The target, a DNA repair protein from Vibrionaceae, had the sequence: MSEDKTLYSGFEPQMTLDDLMNSQCTLPLSDPDYLSPTPEQIKWLRVYLGLSQAKLGYFLGKTVSPKGCSIVRKWETASDKKEHREIDANAWRRMLYAANLASPEDDIKQVR

The starting binder, an antibody Fv, had the sequence: VH: QITLKESGPTLVKPTQTLTLTCTVSGFSVTNRGLHWIRQPPGKALEWLGVIEWDDDKDYNAAFMSRLTITKDNSKNQVVLTMNNMDPVDTATYYCARSYIRRNPFAYWGQGTLVTVSS VL: DIQMTQSPSSLSASVGDRVTITCKASQDIRSKLAWYQQKPGKAPKLLIMNASTRATGVPDRFSGSGYGTDFTFTISSLQPEDIATYFCQQYYSTPFTFGQGTKLEIK

Computed backbone of the complex, before any changes:
């Protein structure tokens, strides 16, 4: 496959686990520097988990139809589009737990 | 691309002070903490300490009486100073960085061997 | 300080073999354990974090497991390029501490 043409883009064509692990979206929700994930980060982690949009919807307890899970599709829609919807922070955190990239013990320790 | 590089003297006499500099690129020392870790020849790695992005410091108690870690934000550098060097301090010295906050060490410098002998 | 005891100290195996290395912590570290590969004259390379999560670019033949005090690192099918020393490390609390290493050689 072709290599990435830029070394400094935060949304490079091929995101890596290292890119995600350096991102503010992996910080605990109690951290003042936490930022919600981008659509690209959400899609990346879903694919990393081996889940379709429909299966991610099932995992998160969202409504799923024969066409898939519309809320997951909207989370993964570019943020400048009218259809875009920001993922709820707890759904995102649950994905990180499932991927073993965050833990409830660390989150509790942060606030004690 | 994230890089770290240690620089400084490779030979130090007993009782002298060691000063090593870690120069980084691809990130700012104002955004991430930097750790110093050493490895005596043929032995396990030893964590020395960290200076965090907000200048908070944490030193291994075994070294803290003679260890100082500082940084120069304008040069994007972190400096290790270790007083009263002894031949047992002969080791390869590394600077290293975790992912965001205190995860394991994802990025390492190449290391620099410091020999302490008369 | 949390002591990390690694075994074996050295290991010789053939290409294609399954290799297992263990690491024991002197107290509960949850899953805050990493595995590194170090080749002669080189810095350590992070292979496994959080006991079982592979770092970027790490082949599937490398895996880790464990929780609490007992941890295992496995190479499912040894390759010639896997000749190295392997270390565990706890990052549960400072001072961060490392196992003494396992030197892996190919027969």
């Amino acid at each position: 496959m072709s290599e990435d043409k830029t070394l400094y883009s935060g949304f490079e064509p091929q995101m890596t686990l290292d890119d995600l692990m350096n991102s503010q979206c992996t910080l605990p929700l109690s951290d003042p520097d936490y930022l919600s994930p981008t659509p690209e980060q959400i899609k990346w982690l879903r694919v990393y988990l081996g889940l379709s949009q429909a299966k991610l919807g099932y995992f998160l307890g969202k409504t799923v139809s024969p066409k898939g899970c519309s809320i997951v599709r909207k989370w993964e829609t570019a943020s400048d589009k009218k259809e875009h919807r920001e993922i709820d922070a707890n759904a995102w955190r649950r994905m990180l737990y499932a991927a073993n990239l965050a833990s409830p013990e660390d989150d509790i320790k942060q606030v004690r | 691309q994230i890089t770290l590089k240690e620089s400084g003297p490779t030979l130090v006499k007993p009782t002298q002070t060691l000063t090593l500099t870690c120069t980084v690129s691809g990130f700012s020392v104002t955004n991430r903490g930097l750790h110093w870790i050493r490895q005596p020849p043929g032995k396990a790695l030893e964590w020395l300490g960290v200076i965090e992005w907000d200048d908070d410091k944490d030193y291994n108690a075994a070294f803290m009486s003679r260890l100082t870690i500082t940084k120069d934000n304008s040069k994007n550098q972190v400096v290790l100073t270790m007083n009263n060097m002894d031949p047992v301090d002969t080791a390869t010295y590394y600077c290293a960085r975790s992912y965001i906050r205190r995860n394991p060490f994802a990025y390492w410098g190449q290391g620099t061997l410091v020999t302490v002998s008369s | 300080d949390i002591q990390m005891t690694q075994s074996p100290s050295s290991l010789s195996a053939s290409v294609g073999d399954r290799v297992t290395i263990t690491c024991k912590a002197s107290q509960d570290i949850r899953s805050k354990l990493a595995w590194y590969q170090q080749k002669p004259g080189k810095a350590p390379k992070l292979l496994i974090m959080n006991a079982s999560t592979r770092a970027t670019g790490v082949p599937d033949r490398f895996s880790g497991s464990g929780y609490g005090t007992d941890f295992t690192f496995t190479i499912s099918s040894l390759q010639p390029e896997d000749i190295a020393t392997y270390f565990c490390q706890q990052y549960y609390s400072t001072p961060f501490t490392f196992g003494q290493g396992t030197k892996l050689e190919i027969k």

The site comprised the target's helical residues L17, D18, M21 and N22, a loop bearing L27, D31 and D33, and a stretch from N100 to K109. The heavy chain lay over N22 and the acidic loop, the light chain faced N100, E105 and D106, and both reached D18 and M21. Residues are numbered sequentially along each chain, not by an antibody convention.

All structures and binding outcomes were predicted rather than measured. Each variant was compared with its parent, the best design up to that point.

## Variant 1: heavy-chain Y99L, light-chain R54M

Heavy-chain Y99 hydrogen-bonded to target D18 and packed against D18 and M21, whereas light-chain R54 only grazed target L17. With Y99L and R54M together, predicted binding was far weaker than the parent's, and the pair was discarded. No reliable pose emerged. Loss of the tyrosine contacts seemed the likelier cause, although the substitutions were not separated.

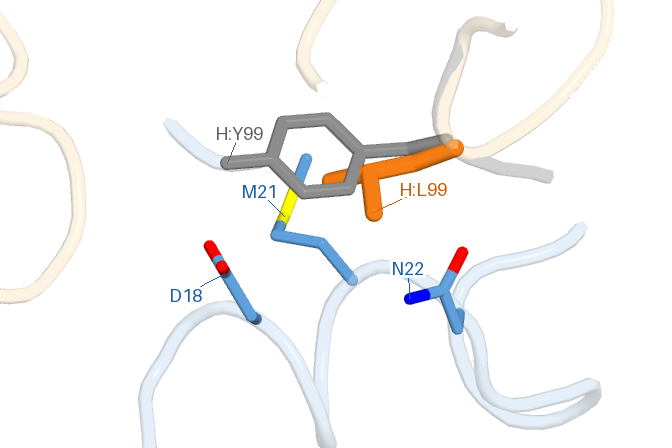
Heavy-chain Y99L is overlaid on the parent's pose, with the old side chain gray, the new one orange, and target D18, M21 and N22 blue. Throughout, dashed lines are the polar contacts of just the one model drawn; the text goes by what most predictions agree on, which may be fewer bonds.

## Variant 2: heavy-chain R32K

Heavy-chain R32, in CDR-H1, hydrogen-bonded to the backbone of target N22. For R32K, predicted affinity stayed about level, and the parent was retained. Lysine made no consistent target contact, suggesting that the hydrogen bond was dispensable.

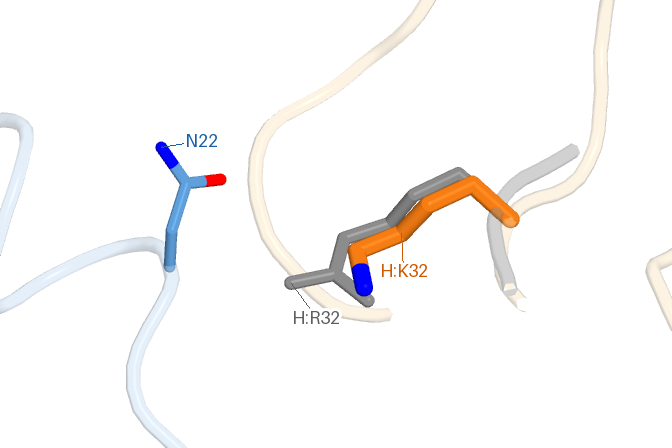
Heavy-chain R32K is shown with target N22.

## Variant 3: heavy-chain Y107K

Heavy-chain Y107, in CDR-H3, hydrogen-bonded to target N22. Introduced into the parent, Y107K severely impaired modelled binding and was rejected. The binder could not be placed with confidence. A flexible, charged lysine was probably a poor substitute for a rigid ring presenting a hydroxyl to N22.

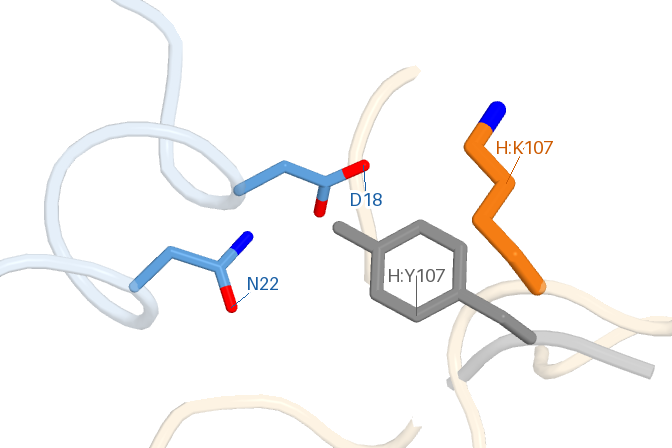
Heavy-chain Y107K is shown with target D18 and N22.

## Variant 4: light-chain S31N

Light-chain S31, in CDR-L1, had no stable contact with the target. The S31N variant was predicted to bind far more strongly and became the parent. Asparagine hydrogen-bonded to target N100, plausibly because its amide reached farther than the serine hydroxyl. The gain came although light-chain N50 lost a hydrogen bond to N100 and light-chain R30 lost its salt bridge with target E105.

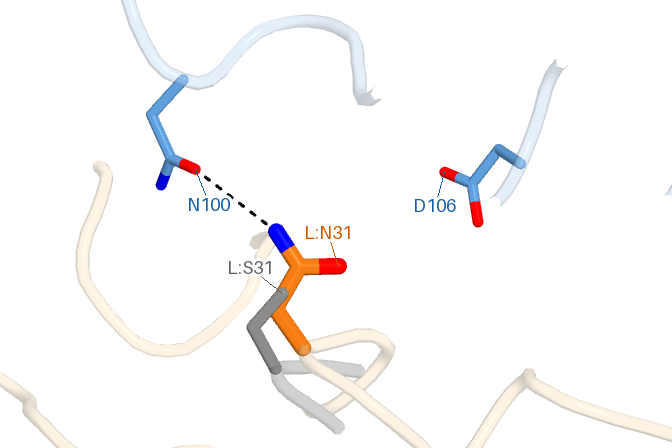
Light-chain S31N is shown with target N100 and D106.

## Variant 5: heavy-chain R32N

Heavy-chain R32 still bonded to the backbone of target N22. With R32N, computed affinity fell sharply, and the parent stood. No dependable pose was obtained. Since lysine had given up the same bond without penalty, asparagine may have been too short or offered too little nonpolar surface.

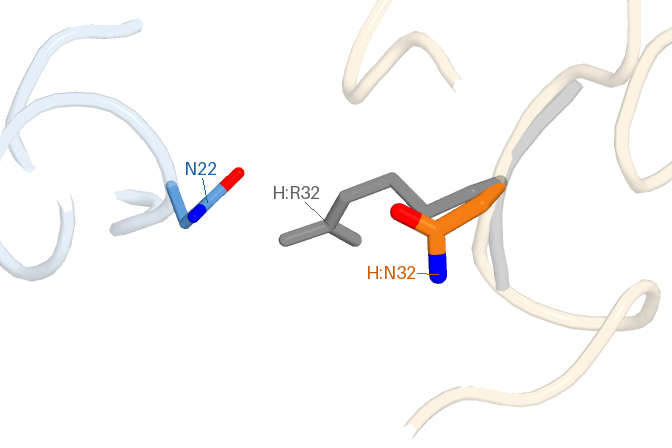
Heavy-chain R32N is overlaid on the parent's pose beside target N22.

## Variant 6: light-chain R30Y

In the parent, light-chain R30 of CDR-L1 packed against target E105 and formed a salt bridge with D106, but lay near the target's positively charged K109. The R30Y substitution boosted predicted binding and was carried forward. Tyrosine kept the E105 packing without the salt bridge, while light-chain T56 lost contact with target T16. Relief of repulsion from K109 may have outweighed these losses.

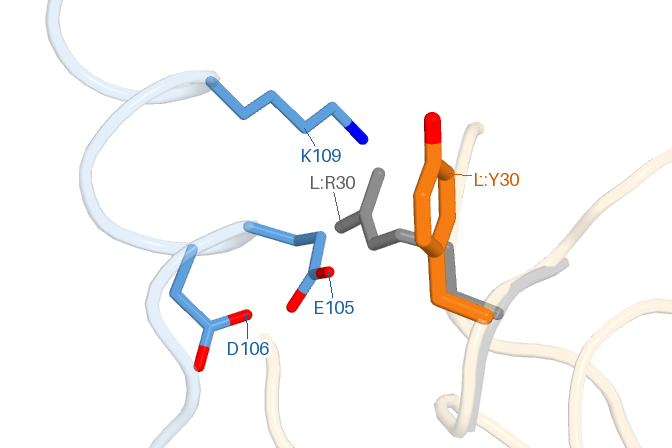
Light-chain R30Y is shown with target E105, D106 and K109.

## Variant 7: heavy-chain R101K and Y107F

Heavy-chain R101, in CDR-H3, rested on target L27 and formed salt bridges with D31 and D33, while heavy-chain Y107 bonded to target N22. Modelled binding of the R101K and Y107F variant was much weaker than the parent's, and neither substitution was kept. Lysine preserved the arginine's contacts, but phenylalanine, lacking a hydroxyl, only brushed N22. This pointed to the lost hydrogen bond, without excluding a cost from lysine.

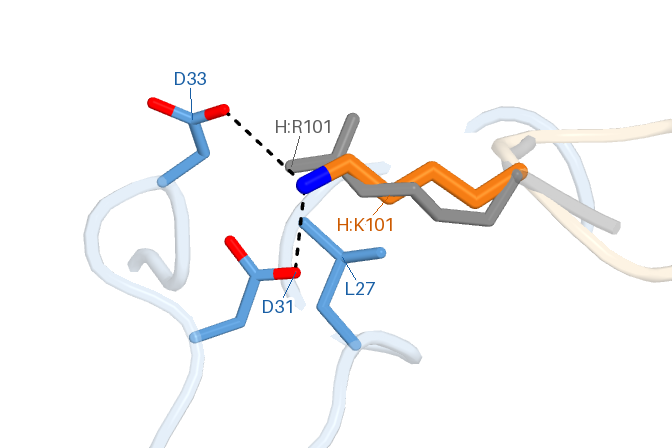
Heavy-chain R101K is shown with target L27, D31 and D33.

## Variant 8: heavy-chain Y99W

Heavy-chain Y99, in CDR-H3, lay against target D18 and M21 and hydrogen-bonded to D18. For Y99W, predicted affinity dropped steeply, so tyrosine remained. Tryptophan kept these contacts and also packed against target N22. Heavy-chain R102 and Y107 gained hydrogen bonds to target Q110 and D18, respectively, while light-chain M49 lost its packing against target L17. The larger ring may have disturbed the fit, but the contacts did not explain so great a loss.

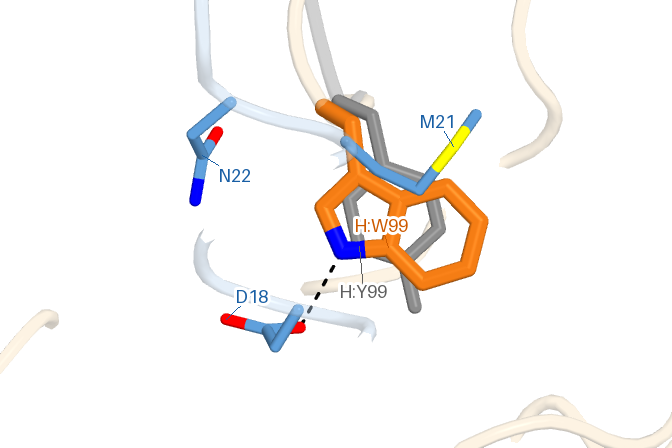
Heavy-chain Y99W is shown with target D18, M21 and N22.

## Variant 9: heavy-chain Y99T

Heavy-chain Y99T replaced the ring that contacted target D18 and M21 with a small, branched side chain. It greatly impaired computed binding and was dropped. The pose was uncertain, but threonine was presumably too short both to bring its hydroxyl to D18 and to cover M21.

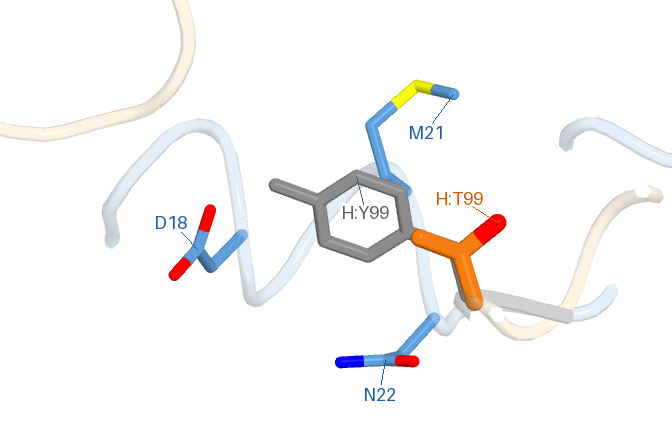
Heavy-chain Y99T is overlaid on the parent's pose beside target D18, M21 and N22.

## Variant 10: light-chain K32R

Light-chain K32, in CDR-L1, formed a salt bridge with target D106. The K32R variant was expected to bind more weakly than the parent and was set aside. Arginine maintained the bridge and added packing against D106, so the contacts left the decline unexplained.

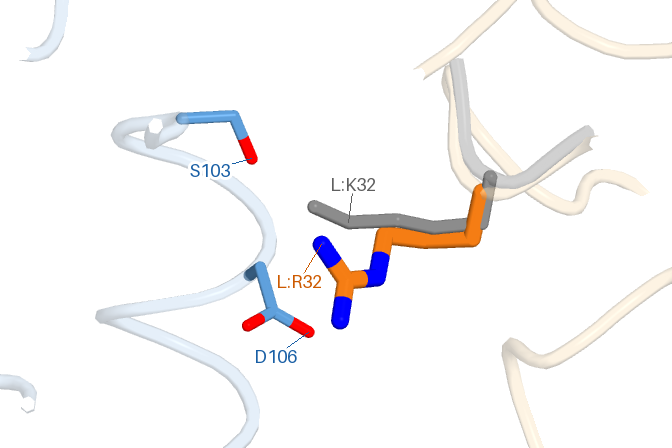
Light-chain K32R is shown with target S103 and D106.

## Variant 11: heavy-chain Y107N

Heavy-chain Y107N put a short amide in place of the tyrosine bonded to target N22. Predicted affinity fell, and the parent was kept. Asparagine made no lasting target contact. Heavy-chain R97 also lost its bond to N22, and heavy-chain R32 switched from the backbone of N22 to its side chain. The tyrosine therefore appeared to support a wider hydrogen-bond network.

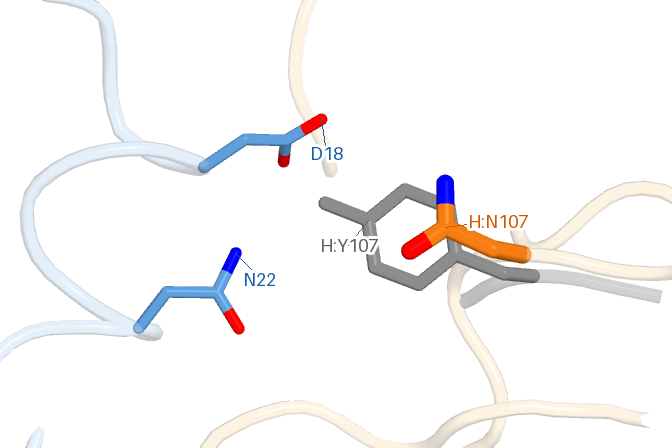
Heavy-chain Y107N is shown with target D18 and N22.

## Variant 12: heavy-chain I100S, light-chain T53Y

Heavy-chain I100, in CDR-H3, shared a backbone-to-backbone hydrogen bond with target M21 and packed against N22, Q24 and L27. Light-chain T53, in CDR-L2, bonded to the backbone and side chain of target N100. Together, I100S and T53Y severely weakened modelled binding and were rejected. No trustworthy pose resulted. Lost nonpolar packing, crowding at N100, or both could have been responsible.

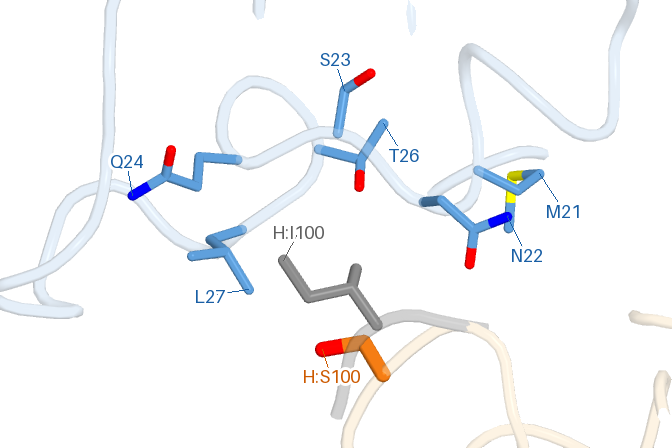
Heavy-chain I100S is overlaid on the parent's pose beside target M21, N22, S23, Q24, T26 and L27.

## Variant 13: heavy-chain R32Y

Heavy-chain R32Y placed an aromatic ring where arginine bonded to the backbone of target N22. Predicted binding was on par with that of the parent, which was retained. Tyrosine made the same backbone bond, and light-chain T56 regained contact with target T16. A positive charge thus seemed unnecessary here, given a sufficiently large side chain.

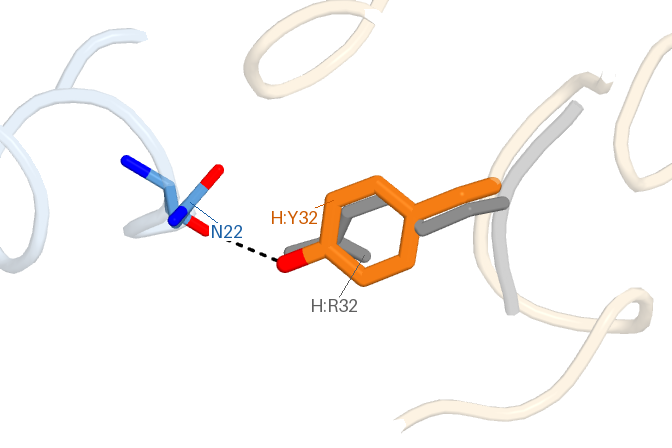
Heavy-chain R32Y is shown with target N22.

## Variant 14: heavy-chain I100S

Heavy-chain I100S was made alone, replacing the isoleucine that contacted target M21, N22, Q24 and L27. Computed affinity fell far below the parent's, and isoleucine stayed. Serine lost the backbone bond and only skimmed target M21, T26 and L27. Heavy-chain R101 also left L27, and new contacts from heavy-chain R102 to target D106 and Q110 did not compensate. The nonpolar bulk of isoleucine probably held the loop against the target.

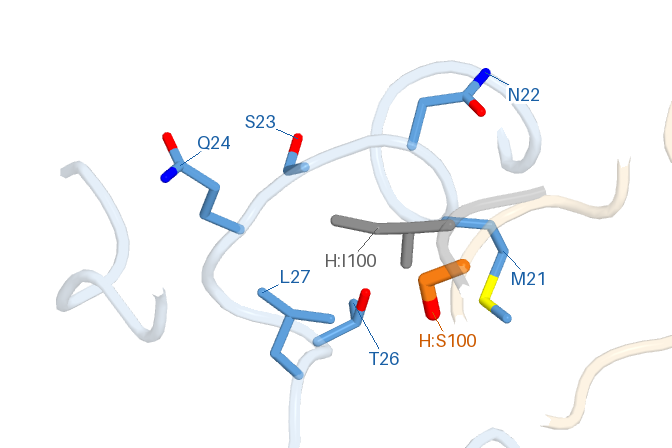
Heavy-chain I100S is shown with target M21, N22, S23, Q24, T26 and L27.

## Variant 15: heavy-chain R32F and P104F

Heavy-chain R32 bonded to the backbone of target N22, whereas heavy-chain P104, in CDR-H3, had no persistent target contact. Combined in the parent, R32F and P104F improved predicted binding, and both were carried forward. Heavy-chain F32 packed against N22, and F104 lightly touched target M21.

Elsewhere, heavy-chain R101 added packing against target D33, heavy-chain R102 bonded to the backbone of target L101, and light-chain K32 bonded to target S103. Light-chain Y92 lost its packing against target K109. The rings may have settled the loops into a better fit, but neither could be credited alone.

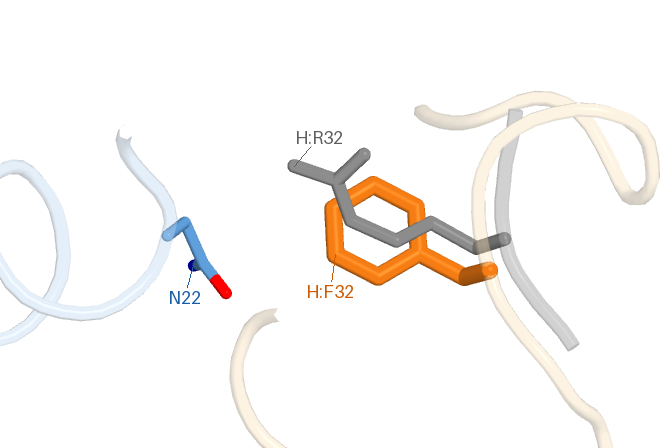
Heavy-chain R32F is shown with target N22.

## Variant 16: heavy-chain R97Y

Heavy-chain R97, in CDR-H3, hydrogen-bonded to target N22. The R97Y variant was predicted to bind far more weakly than the parent and was discarded. Tyrosine scarcely contacted N22. Heavy-chain Y107 lost its bond to N22, I100 its backbone bond to target M21, and R101 its packing against target D33. Although heavy-chain R102 gained a bond to target T26, the pattern suggested a displaced loop.

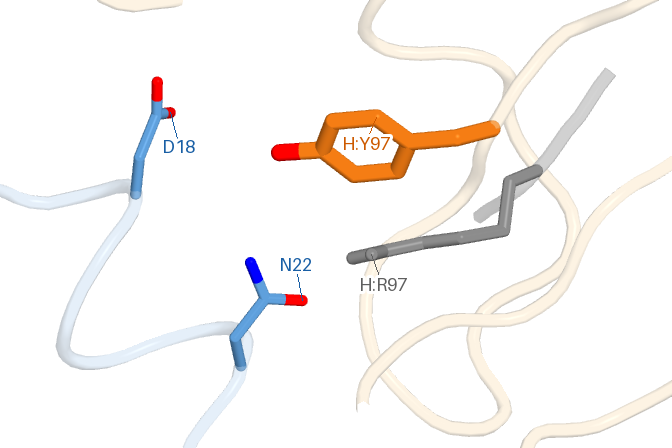
Heavy-chain R97Y is shown with target D18 and N22.

## Variant 17: heavy-chain Y99N

Heavy-chain Y99N exchanged the ring lying on target D18 and M21 for a small amide. Modelled affinity declined sharply, leaving the parent unchanged. No pose was assigned with confidence. Asparagine, like threonine, could form hydrogen bonds but probably lacked the reach and packing surface of tyrosine.

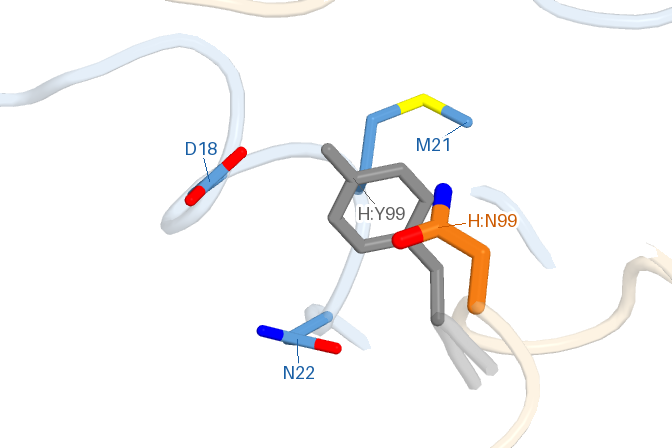
Heavy-chain Y99N is overlaid on the parent's pose beside target D18, M21 and N22.

## The final design and the target's preferences

The best design was variant 15, carrying light-chain R30Y and S31N with heavy-chain R32F and P104F. It had a confidently modelled interface and was predicted to bind far better than the starting design.

Its sequence was: VH: QITLKESGPTLVKPTQTLTLTCTVSGFSVTNFGLHWIRQPPGKALEWLGVIEWDDDKDYNAAFMSRLTITKDNSKNQVVLTMNNMDPVDTATYYCARSYIRRNFFAYWGQGTLVTVSS VL: DIQMTQSPSSLSASVGDRVTITCKASQDIYNKLAWYQQKPGKAPKLLIMNASTRATGVPDRFSGSGYGTDFTFTISSLQPEDIATYFCQQYYSTPFTFGQGTKLEIK

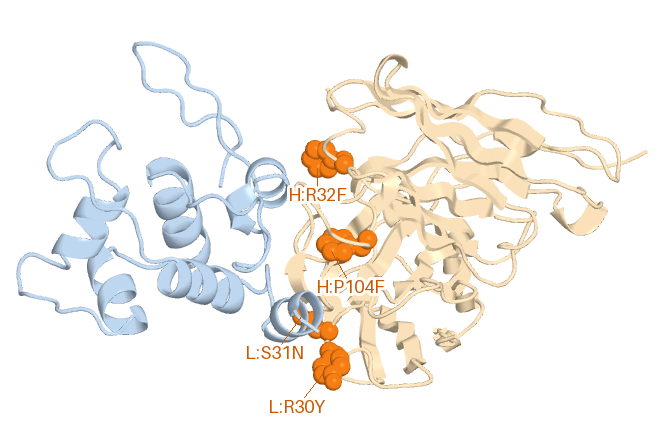
The final complex is shown with the target pale blue, the binder pale orange, and side chains that differ from the start as orange spheres.

The predictions favored a CDR-H3 closely fitted to target D18, M21, N22 and L27. On the heavy chain, this meant tyrosine at 99 for packing and hydrogen bonding, nonpolar isoleucine at 100, and arginine at 97 and tyrosine at 107 as partners for N22. Heavy-chain R101 supplied positive charge opposite target D31 and D33. Heavy-chain position 32 accepted long or aromatic side chains, and the best result paired phenylalanine there with phenylalanine at 104.

On the light chain, the predictions favored hydrogen bonding to target N100, with asparagine at 31 joining N50, S52 and T53. Uncharged tyrosine was preferred to arginine at light-chain position 30, near target K109, as was lysine at position 32, opposite target D106.

The predictions argued against shortening heavy-chain residues 32, 100 or 107 to small polar side chains, replacing heavy-chain Y99 with either smaller residues or tryptophan, and breaking the CDR-H3 hydrogen bonds to target N22.